Side-chain swaps in a minibinder for 4-hydroxy-tetrahydrodipicolinate synthase

Target, 4-hydroxy-tetrahydrodipicolinate synthase: MLNATQLRGVFPAIPTPVNADDTINEAAAKALIAYLLKQGIDGIVPLGGTGEYGALARAERIRMCELTVAAVGGRVPVIPGVLDPGYHDALQAGREFAEAGADALMVLTPYYTTPTQAGIRDYFLRYADASPLPVMIYEIPYRTRIAIAPQVLHELSRHPNIIGMKACNTDMYHFLRTVAGVDESFAVFSGEDTLLPVHLAAGARGGIVVTASLLPTAWRKVYALAAEGRTRESMELHRRLIPLMDLAFAETNPGPMKSVMDLIGVNAPEVLDPLVAPADALQAALRETLKPLLAEFEGVK

Starting binder: MDKYEYQAQRLAEAAEYLLRLRQQSRDSGSERGRRIDRILEAYIMSLRDIEDRRGRRYLSDELRRYFDS

Folding the sequences together gives this model.
């Protein structure tokens, strides 16, 4: 059973390799996971926003979870996203991912409907009570238009089946208040590539990092320096990755990142509707920026 | 407001808050004080990086003096 002491380090938020017919590209998915495991990541988060959760057919989401679990073979935690906005579908997805062998669930706040703070609290308590797996709360206000009040997060953090959160909130006062009052066992993870060393300095235990799907060793070094209290060195390294982050997020994620995954041996650039391939100029700039970083940090030529 | 302007404004607000907490502390050499100092350092460094990229100032004179001391 996964516990809070196992929740630390760098967890790539991985894209979902697909075929042109929107089915899982199994060879590419296995190649991505093999690359990440070889580079020593601490866990894997499939089927988040980067995983194009909502664009995948339900059977394909289950298949991606199964493939990820099988390829990982118990070596690190596998924590799929559950991005359904309603309780019953979200709970069913959690059961299906539990049957697939996931270790925990990263459950998004309800959206489309804008719940009150009491509604958010009661939703997560009810979900956690019924969930077959431990729950990480997924807070991402710029996608859901909903932030969870720090006081509500403090209360939720005391539930025995709620083990942490992915915090994608750029409000650092909110972040500091959250960290100051959550239960000691509750693992706060950064959900913002651009803020990882800042969140770590403020008390995050790790990061769920999009561009760690390309540069897992570089991001592990950013993490390790920060965890050792070497804040300036961590931020200096992080600065070297900013040009890649700017390009990777210049068009809708995960389109830009998927377009260059052949550089790590993952040949599945296809995105799901309504995404399209990024502009040729962006792809070229990404390749130019990424190649020297891969050579330096990942041993990829 | 673009994402860098929003981010810089939130970091600046948090840094000002932390600075006020640090200035109100009578325990300048404590582990709590050192932890606040580490967070402030990280926030100010992040703000300087954003300032360099955007050519704008977000750090107050007080925060800048704190970091330089």
């Amino acid at each position: 059973m996964l516990n809070a002491t196992q929740l630390r380090g760098v967890f790539p938020a991985i894209p979902t390799p697909v075929n042109a017919d929107d089915t899982i590209n199994e060879a590419a998915a296995k190649a991505l996971i093999a690359y990440l495991l070889k580079q020593g990541i601490d866990g894997i988060v499939p089927l988040g926003g980067t995983g194009e959760y909502g664009a995948l057919a339900r059977a394909e989401r289950i298949r991606m979870c199964e493939l990820t679990v099988a390829a990982v073979g118990g070596r690190v935690p596998v924590i799929p996203g559950v991005l359904d906005p309603g309780y019953h579908d979200a709970l069913q997805a959690g059961r299906e991912f539990a049957e697939a062998g996931a270790d925990a669930l990263m459950v998004l706040t309800p959206y489309y409907t804008t719940p009150t703070q009491a509604g958010i609290r009661d939703y997560f308590l009810r979900y956690a009570d019924a969930s077959p797996l431990p729950v990480m709360i997924y807070e991402i206000p710029y996608r859901t238009r909903i932030a969870i009040a720090p006081q509500v997060l403090h209360e939720l953090s005391r539930h025995p089946n709620i083990i942490g959160m992915k915090a994608c909130n750029t409000d650092m006062y909110h972040f500091l208040r959250t960290v100051a009052g959550v239960d000691e066992s509750f693992a706060v993870f950064s959900g913002e590539d651009t803020l990882l060393p800042v969140h770590l300095a403020a008390g995050a235990r790790g990061g769920i990092v999009v561009t760690a799907s390309l540069l897992p060793t570089a991001w592990r070094k950013v993490y390790a320096l920060a965890a050792e209290g070497r804040t300036r060195e961590s931020m200096e390294l992080h600065r070297r990755l900013i040009p890649l982050m700017d390009l990777a997020f210049a068009e809708t994620n995960p389109g830009p990142m998927k377009s260059v995954m052949d550089l790590i041996g993952v040949n599945a650039p296809e995105v799901l509707d309504p995404l399209v391939a990024p502009a040729d100029a962006l792809q070229a700039a990404l390749r130019e920026t990424l190649k020297p970083l891969l050579a330096e940090f990942e041993g990829v030529k | 407001m673009d994402k860098y302007e929003y981010q810089a404004q939130r970091l600046a607000e948090a840094a000002e808050y932390l600075l006020r907490l640090r200035q109100q502390s009578r325990d300048s050499g404590s582990e709590r004080g050192r932890r606040i100092d580490r967070i402030l350092e990280a926030y100010i460094m992040s703000l300087r990086d954003i300032e360099d990229r955007r050519g704008r100032r977000y750090l107050s004179d007080e925060l800048r003096r704190y970091f330089d001391s």

All structures and binding outcomes here come from computed models of the complex, not from measurement.

1. Arg10→Phe + Tyr43→Phe. The mutant ranks about level with the starting design. The swaps replace a positive charge on binder helix 1 with an aromatic ring and remove a hydroxyl from helix 2. Neither design can be placed reliably on the target, so there are no contacts to compare. The starting design remains the parent, the best design so far and the one that receives the next swaps.

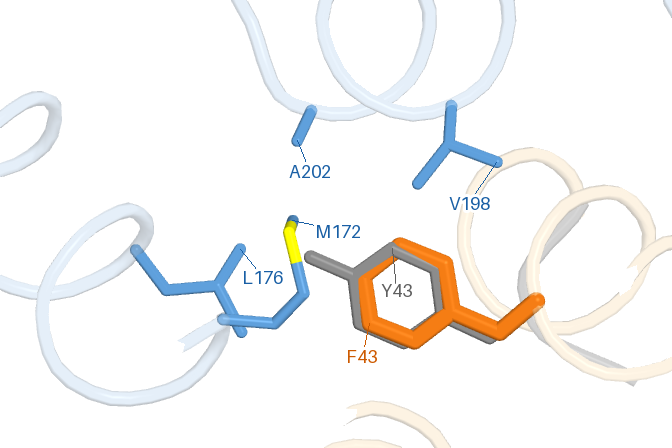
Binder Tyr43→Phe, with the old side chain in gray, the new one in orange, and target Met172, Leu176, Val198 and Ala202 in blue. In every panel, a dashed line is a polar contact in that particular model; the discussion ignores those that don't recur across predictions.

2. Lys3→Arg + Arg10→Lys. Computed binding goes up, and the binder now settles into a defined position. On helix 1, Lys10 lies against target Asp171 and forms a salt bridge with it, while Arg3 only grazes target Glu192 and Phe249. Both swaps conserve positive charge, which suggests that side-chain shape or reach makes the difference. The salt bridge is a plausible contributor, but the effects of the swaps cannot be separated. This mutant becomes the parent.

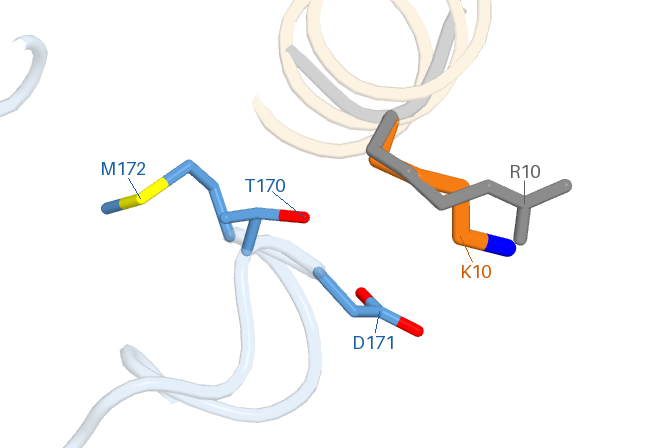
Binder Arg10→Lys beside target Thr170, Asp171 and Met172.

3. Ala42→Val + Tyr43→Phe + Asp52→Glu. Together these helix 2 swaps are predicted to stabilize the complex greatly. Where Ala42 only brushes target Val198, Ala201, Thr231 and Met235, the larger valine packs against them. Phe43 keeps the tyrosine's contacts with target Met172, Leu176 and Val198 and adds Ala202, a nonpolar setting that may suit a ring without a hydroxyl. Asp52 has no stable partner, whereas Glu52, a methylene longer, forms a salt bridge with target Arg239. Binder Glu41 and Phe67 lose their packing against target Arg232. The gain belongs to the set as a whole, and all three swaps pass into the new parent.

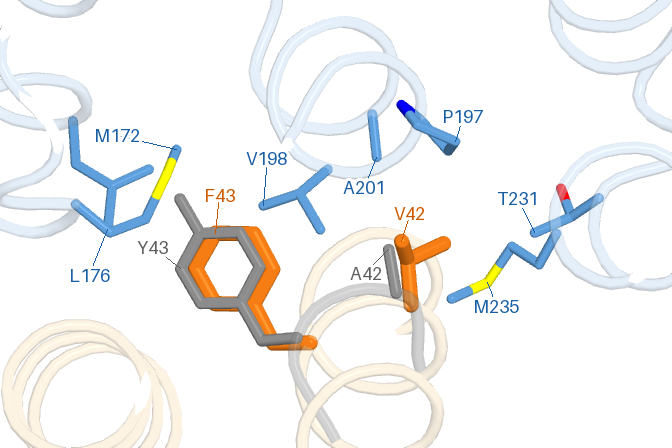
Binder Tyr43→Phe and Ala42→Val with target Met172, Leu176, Pro197, Val198, Ala201, Thr231 and Met235.

4. Gln7→Asn + Phe43→Leu. The mutant ranks far below the parent. On helix 1, Gln7 rests against target Thr170 and Leu195 and hydrogen-bonds to Thr194; the shorter asparagine contacts and hydrogen-bonds to Thr170 alone. Leu43 keeps target Val198 but loses Met172, Leu176 and Ala202. Elsewhere, binder Leu11 picks up target Leu195, and binder Ala14 parts from target Tyr173. Both new side chains appear too small to span their sites, though either could account for most of the loss. Neither is kept.

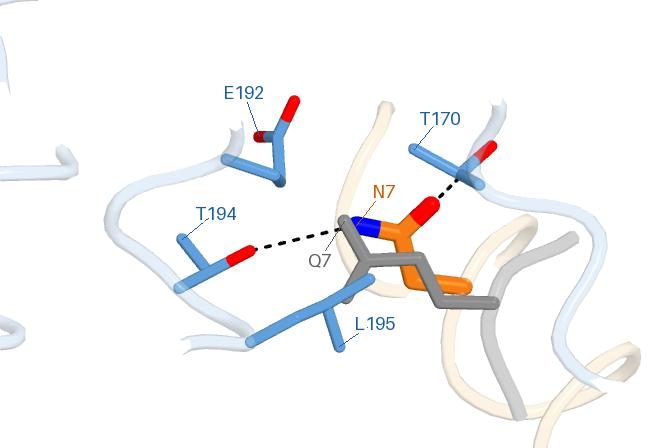
Binder Gln7→Asn near target Thr170, Glu192, Thr194 and Leu195.

5. Tyr6→Lys + Phe43→Leu + Asp49→Arg. Computed binding drops sharply, and the model no longer finds a dependable placement. In the parent, Tyr6 skims target Thr170 and Asp171, Phe43 covers the nonpolar patch, and Asp49 on helix 2 pairs with target Arg239. An arginine at 49 would face a like charge, and leucine may again cover too little of the patch. Both explanations are inferred from the parent, which stays unchanged.

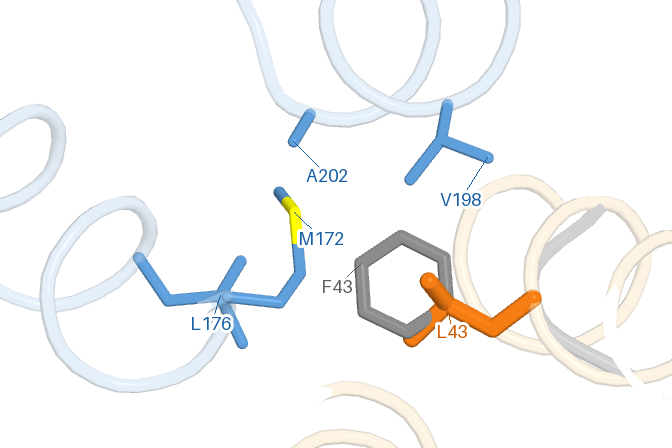
Binder Phe43→Leu, laid onto the parent's pose, with target Met172, Leu176, Val198 and Ala202.

6. Ala15→Ser + Asp49→Thr + Arg56→Lys. The ranking hardly moves. Binder positions 15, on helix 1, and 56, in a loop, make no lasting contact with the target before or after. Thr49 still lies against target Arg239 but, being neutral, gives up the salt bridge. A new one appears between binder Arg53 and target Asp246 and may compensate. The parent is retained.

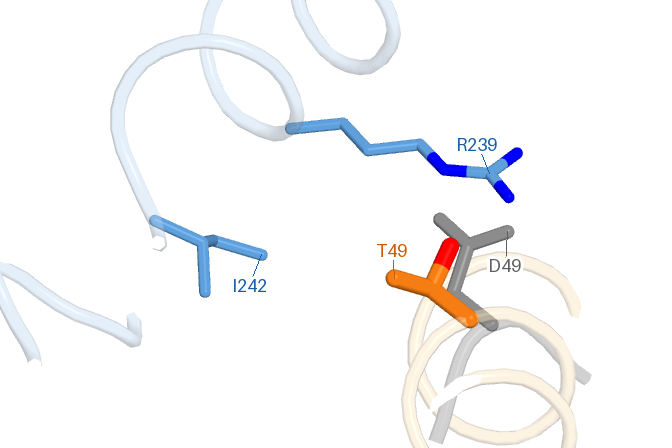
Binder Asp49→Thr with target Arg239 and Ile242.

7. Tyr17→Glu + Arg65→Glu + Phe67→Tyr. This combination is predicted to destabilize the complex severely. On helix 1, Glu17 still touches target Tyr173, as Tyr17 does. On helix 3, position 65 has no steady partner in either form, and Tyr67 turns a glancing contact with target Arg232 into a hydrogen bond. These contacts do not explain the drop. A carboxylate may be a poor substitute for an aromatic ring beside target Tyr173, or the added negative charge may be unfavorable. The swaps are dropped.

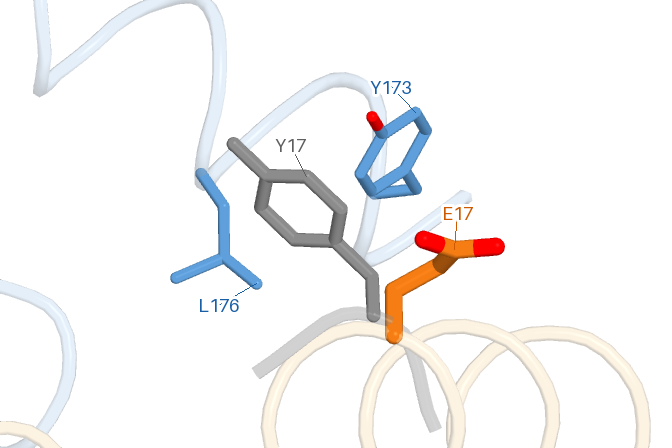
Binder Tyr17→Glu next to target Tyr173 and Leu176.

8. Asp49→Thr + Arg56→Lys. Computed binding is essentially unchanged, so the parent stands. As in mutant 6, Thr49 touches target Arg239 without a salt bridge, Lys56 has no steady partner, and binder Arg53 pairs with target Asp246. Here binder Tyr4 also loses its hydrogen bond and packing with target Asp246, and binder Val42 loses target Thr231, so those contacts seem replaceable. Mutant 6 differs only by Ala15→Ser, which therefore looks neutral in this background.

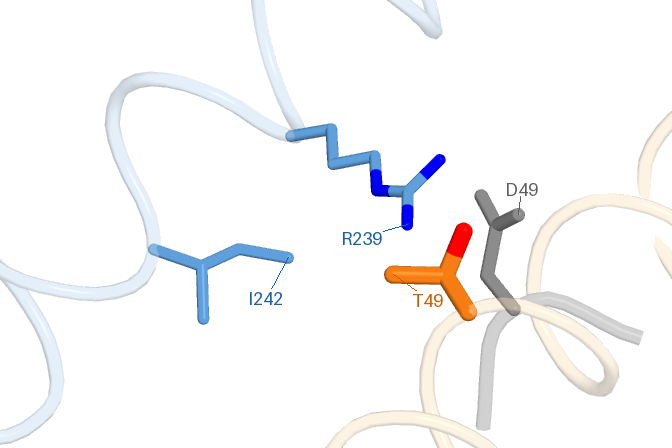
Target Arg239 and Ile242 alongside the binder's Asp49→Thr swap.

9. Tyr4→Asn + Arg53→His. The pair ranks much lower than the parent and is not carried forward. Tyr4, early in helix 1, lies against target Thr194 and Asp246 and hydrogen-bonds to the latter; Asn4 holds none of this. His53 on helix 2 preserves the arginine's contact with target Ile242 and adds a hydrogen bond to Asp246. Binder Arg3 and Leu11 gain target Tyr142 and Val198, respectively, while binder Ala14, Val42 and Phe43 lose target Tyr173, Thr231 and Ala202. Removing the ring at position 4 may shift how the helices sit, although His53 could share responsibility.

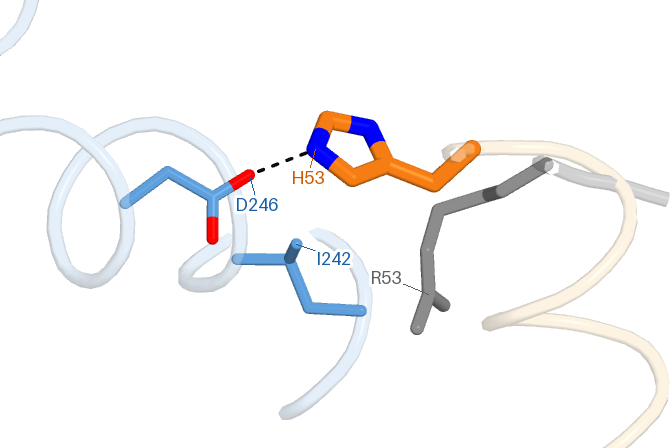
Binder Arg53→His with target Ile242 and Asp246.

10. Tyr6→Leu + Glu41→Lys. Computed binding falls steeply, leaving no trustworthy model of the complex. The parent's Tyr6 makes only slight contact with target Thr170 and Asp171, whereas its Glu41, on helix 2, forms a salt bridge with target Arg232. Turning that attraction into repulsion is the more obvious explanation, but a role for Tyr6 is not excluded. The parent keeps both residues.

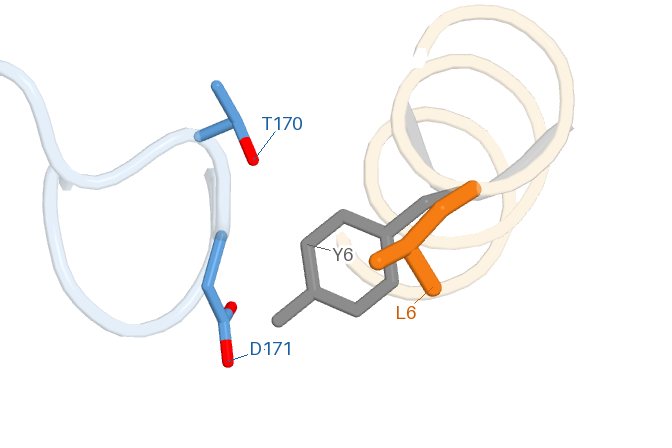
Binder Tyr6→Leu near target Thr170 and Asp171.

11. Tyr4→Asn + Tyr17→Leu + Val42→Gly. A large destabilization is predicted, and the binder's position becomes uncertain. Each swap shrinks a side chain that the parent uses: Tyr4 against target Thr194 and Asp246, Tyr17 against target Tyr173, and Val42 against the target patch around Val198 and Met235. Glycine also tends to weaken helices. Lost packing and a looser helix 2 could both contribute, and the mutant is set aside.

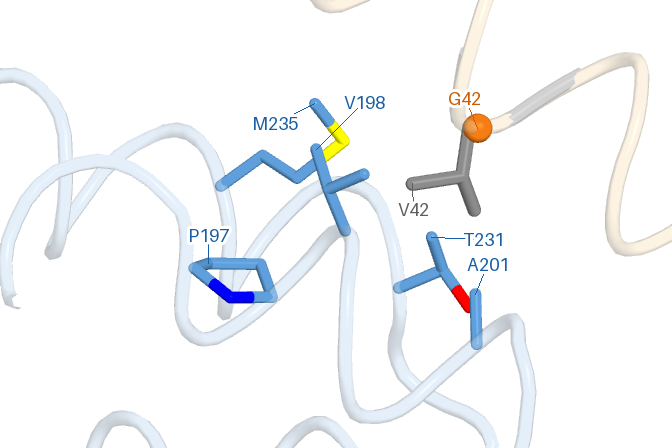
Binder Val42→Gly, superimposed on the parent's pose, with target Pro197, Val198, Ala201, Thr231 and Met235.

12. Tyr4→Asn + Tyr6→Asn + Ala14→Leu. This mutant ranks far lower, with no reliable docking arrangement. In the parent, Ala14 on helix 1 sits against target Met172 and Tyr173, where a leucine may not fit. The swaps also remove the well-engaged Tyr4 and the lightly engaged Tyr6. Mutants 9, 11 and 12 all carry Asn4 and all fare badly, so crowding at position 14 is only one candidate cause. The parent is unchanged.

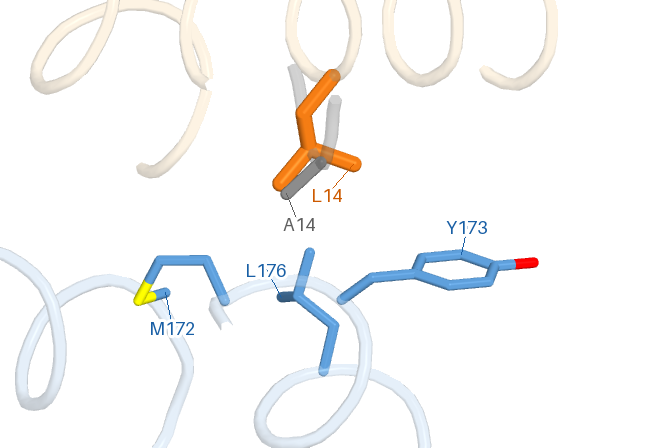
Binder Ala14→Leu with target Met172, Tyr173 and Leu176.

13. Leu21→Ile + Val42→Ala. Predicted stability stays about the same. Position 21 on helix 1 has no persistent target contact with either side chain. Ala42 returns to merely brushing target Val198, Ala201, Thr231 and Met235, and binder Gln7 loses its packing against target Thr170. Unless Ile21 compensates, valine's closer fit adds little, which points toward Phe43, Glu52 or both as the main source of the gain in mutant 3. The parent keeps Leu21 and Val42.

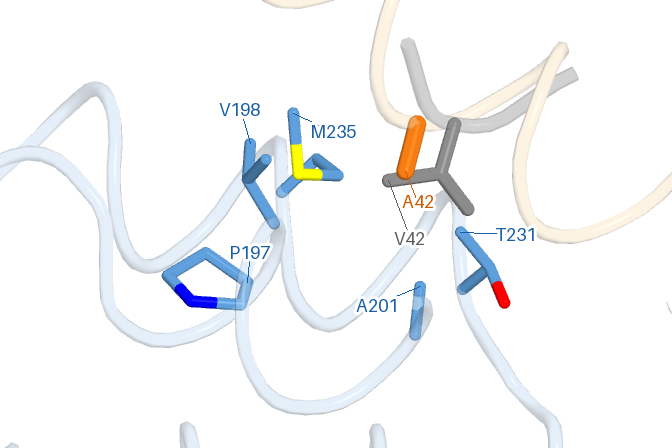
Binder Val42→Ala among target Pro197, Val198, Ala201, Thr231 and Met235.

14. Arg56→Lys + Phe67→Gly + Asp68→Arg. The mutant ranks on a par with the parent and does not replace it. Loop position 56 and helix 3 position 68 lack stable target partners before and after. Gly67 gives up the phenylalanine's faint contact with target Arg232, and binder Asp49 loses its packing against target Arg239. Tolerance of both a lost ring and a reversed charge suggests that the end of helix 3 contributes little to the interface.

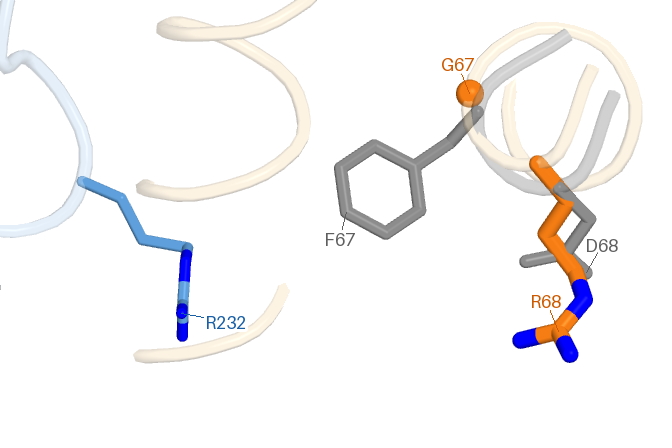
Binder Phe67→Gly and Asp68→Arg with target Arg232.

The best design overall is mutant 3, which carries Lys3→Arg + Arg10→Lys + Ala42→Val + Tyr43→Phe + Asp52→Glu. It ranks far above the starting design, and its interface is predicted with confidence.

Final binder: MDRYEYQAQKLAEAAEYLLRLRQQSRDSGSERGRRIDRILEVFIMSLRDIEERRGRRYLSDELRRYFDS

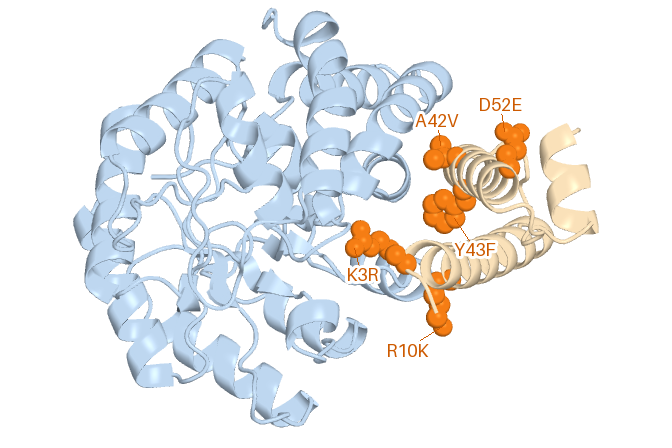
The whole final complex, with the target in pale blue, the binder in pale orange and the side chains that differ from the start as orange spheres.

The predictions favor a binder whose first two helices cover the target's largely nonpolar surface of Met172, Tyr173, Leu176, Val198, Ala201 and Ala202. At its center, binder position 43 does best with phenylalanine, and position 42 accepts valine or alanine. On helix 1, the favored design has aromatic Tyr4 and Tyr17, a glutamine at 7 long enough to reach target Thr194, a small Ala14, and nonpolar Leu11 and Leu18 against target Met172 and Leu176. Binder Arg3, Met45 and Arg53 extend the packing to target Phe249, Met235 and Ile242, respectively.

Around this core, the models favor complementary charges: binder Lys10 by target Asp171, binder Glu41 by target Arg232, and binder Asp49 and Glu52 by target Arg239. Threonine is tolerated at binder position 49, as are the swaps tried at 15, 21, 56 and 68. The changes to avoid are positive charges at binder positions 41 or 49, smaller side chains at 4, 7, 17 or 43, glycine at 42 and extra bulk at 14, and replacing Tyr6 also warrants caution. Each of these warnings comes from mutants with several swaps, so the predicted cost of any single one remains an inference.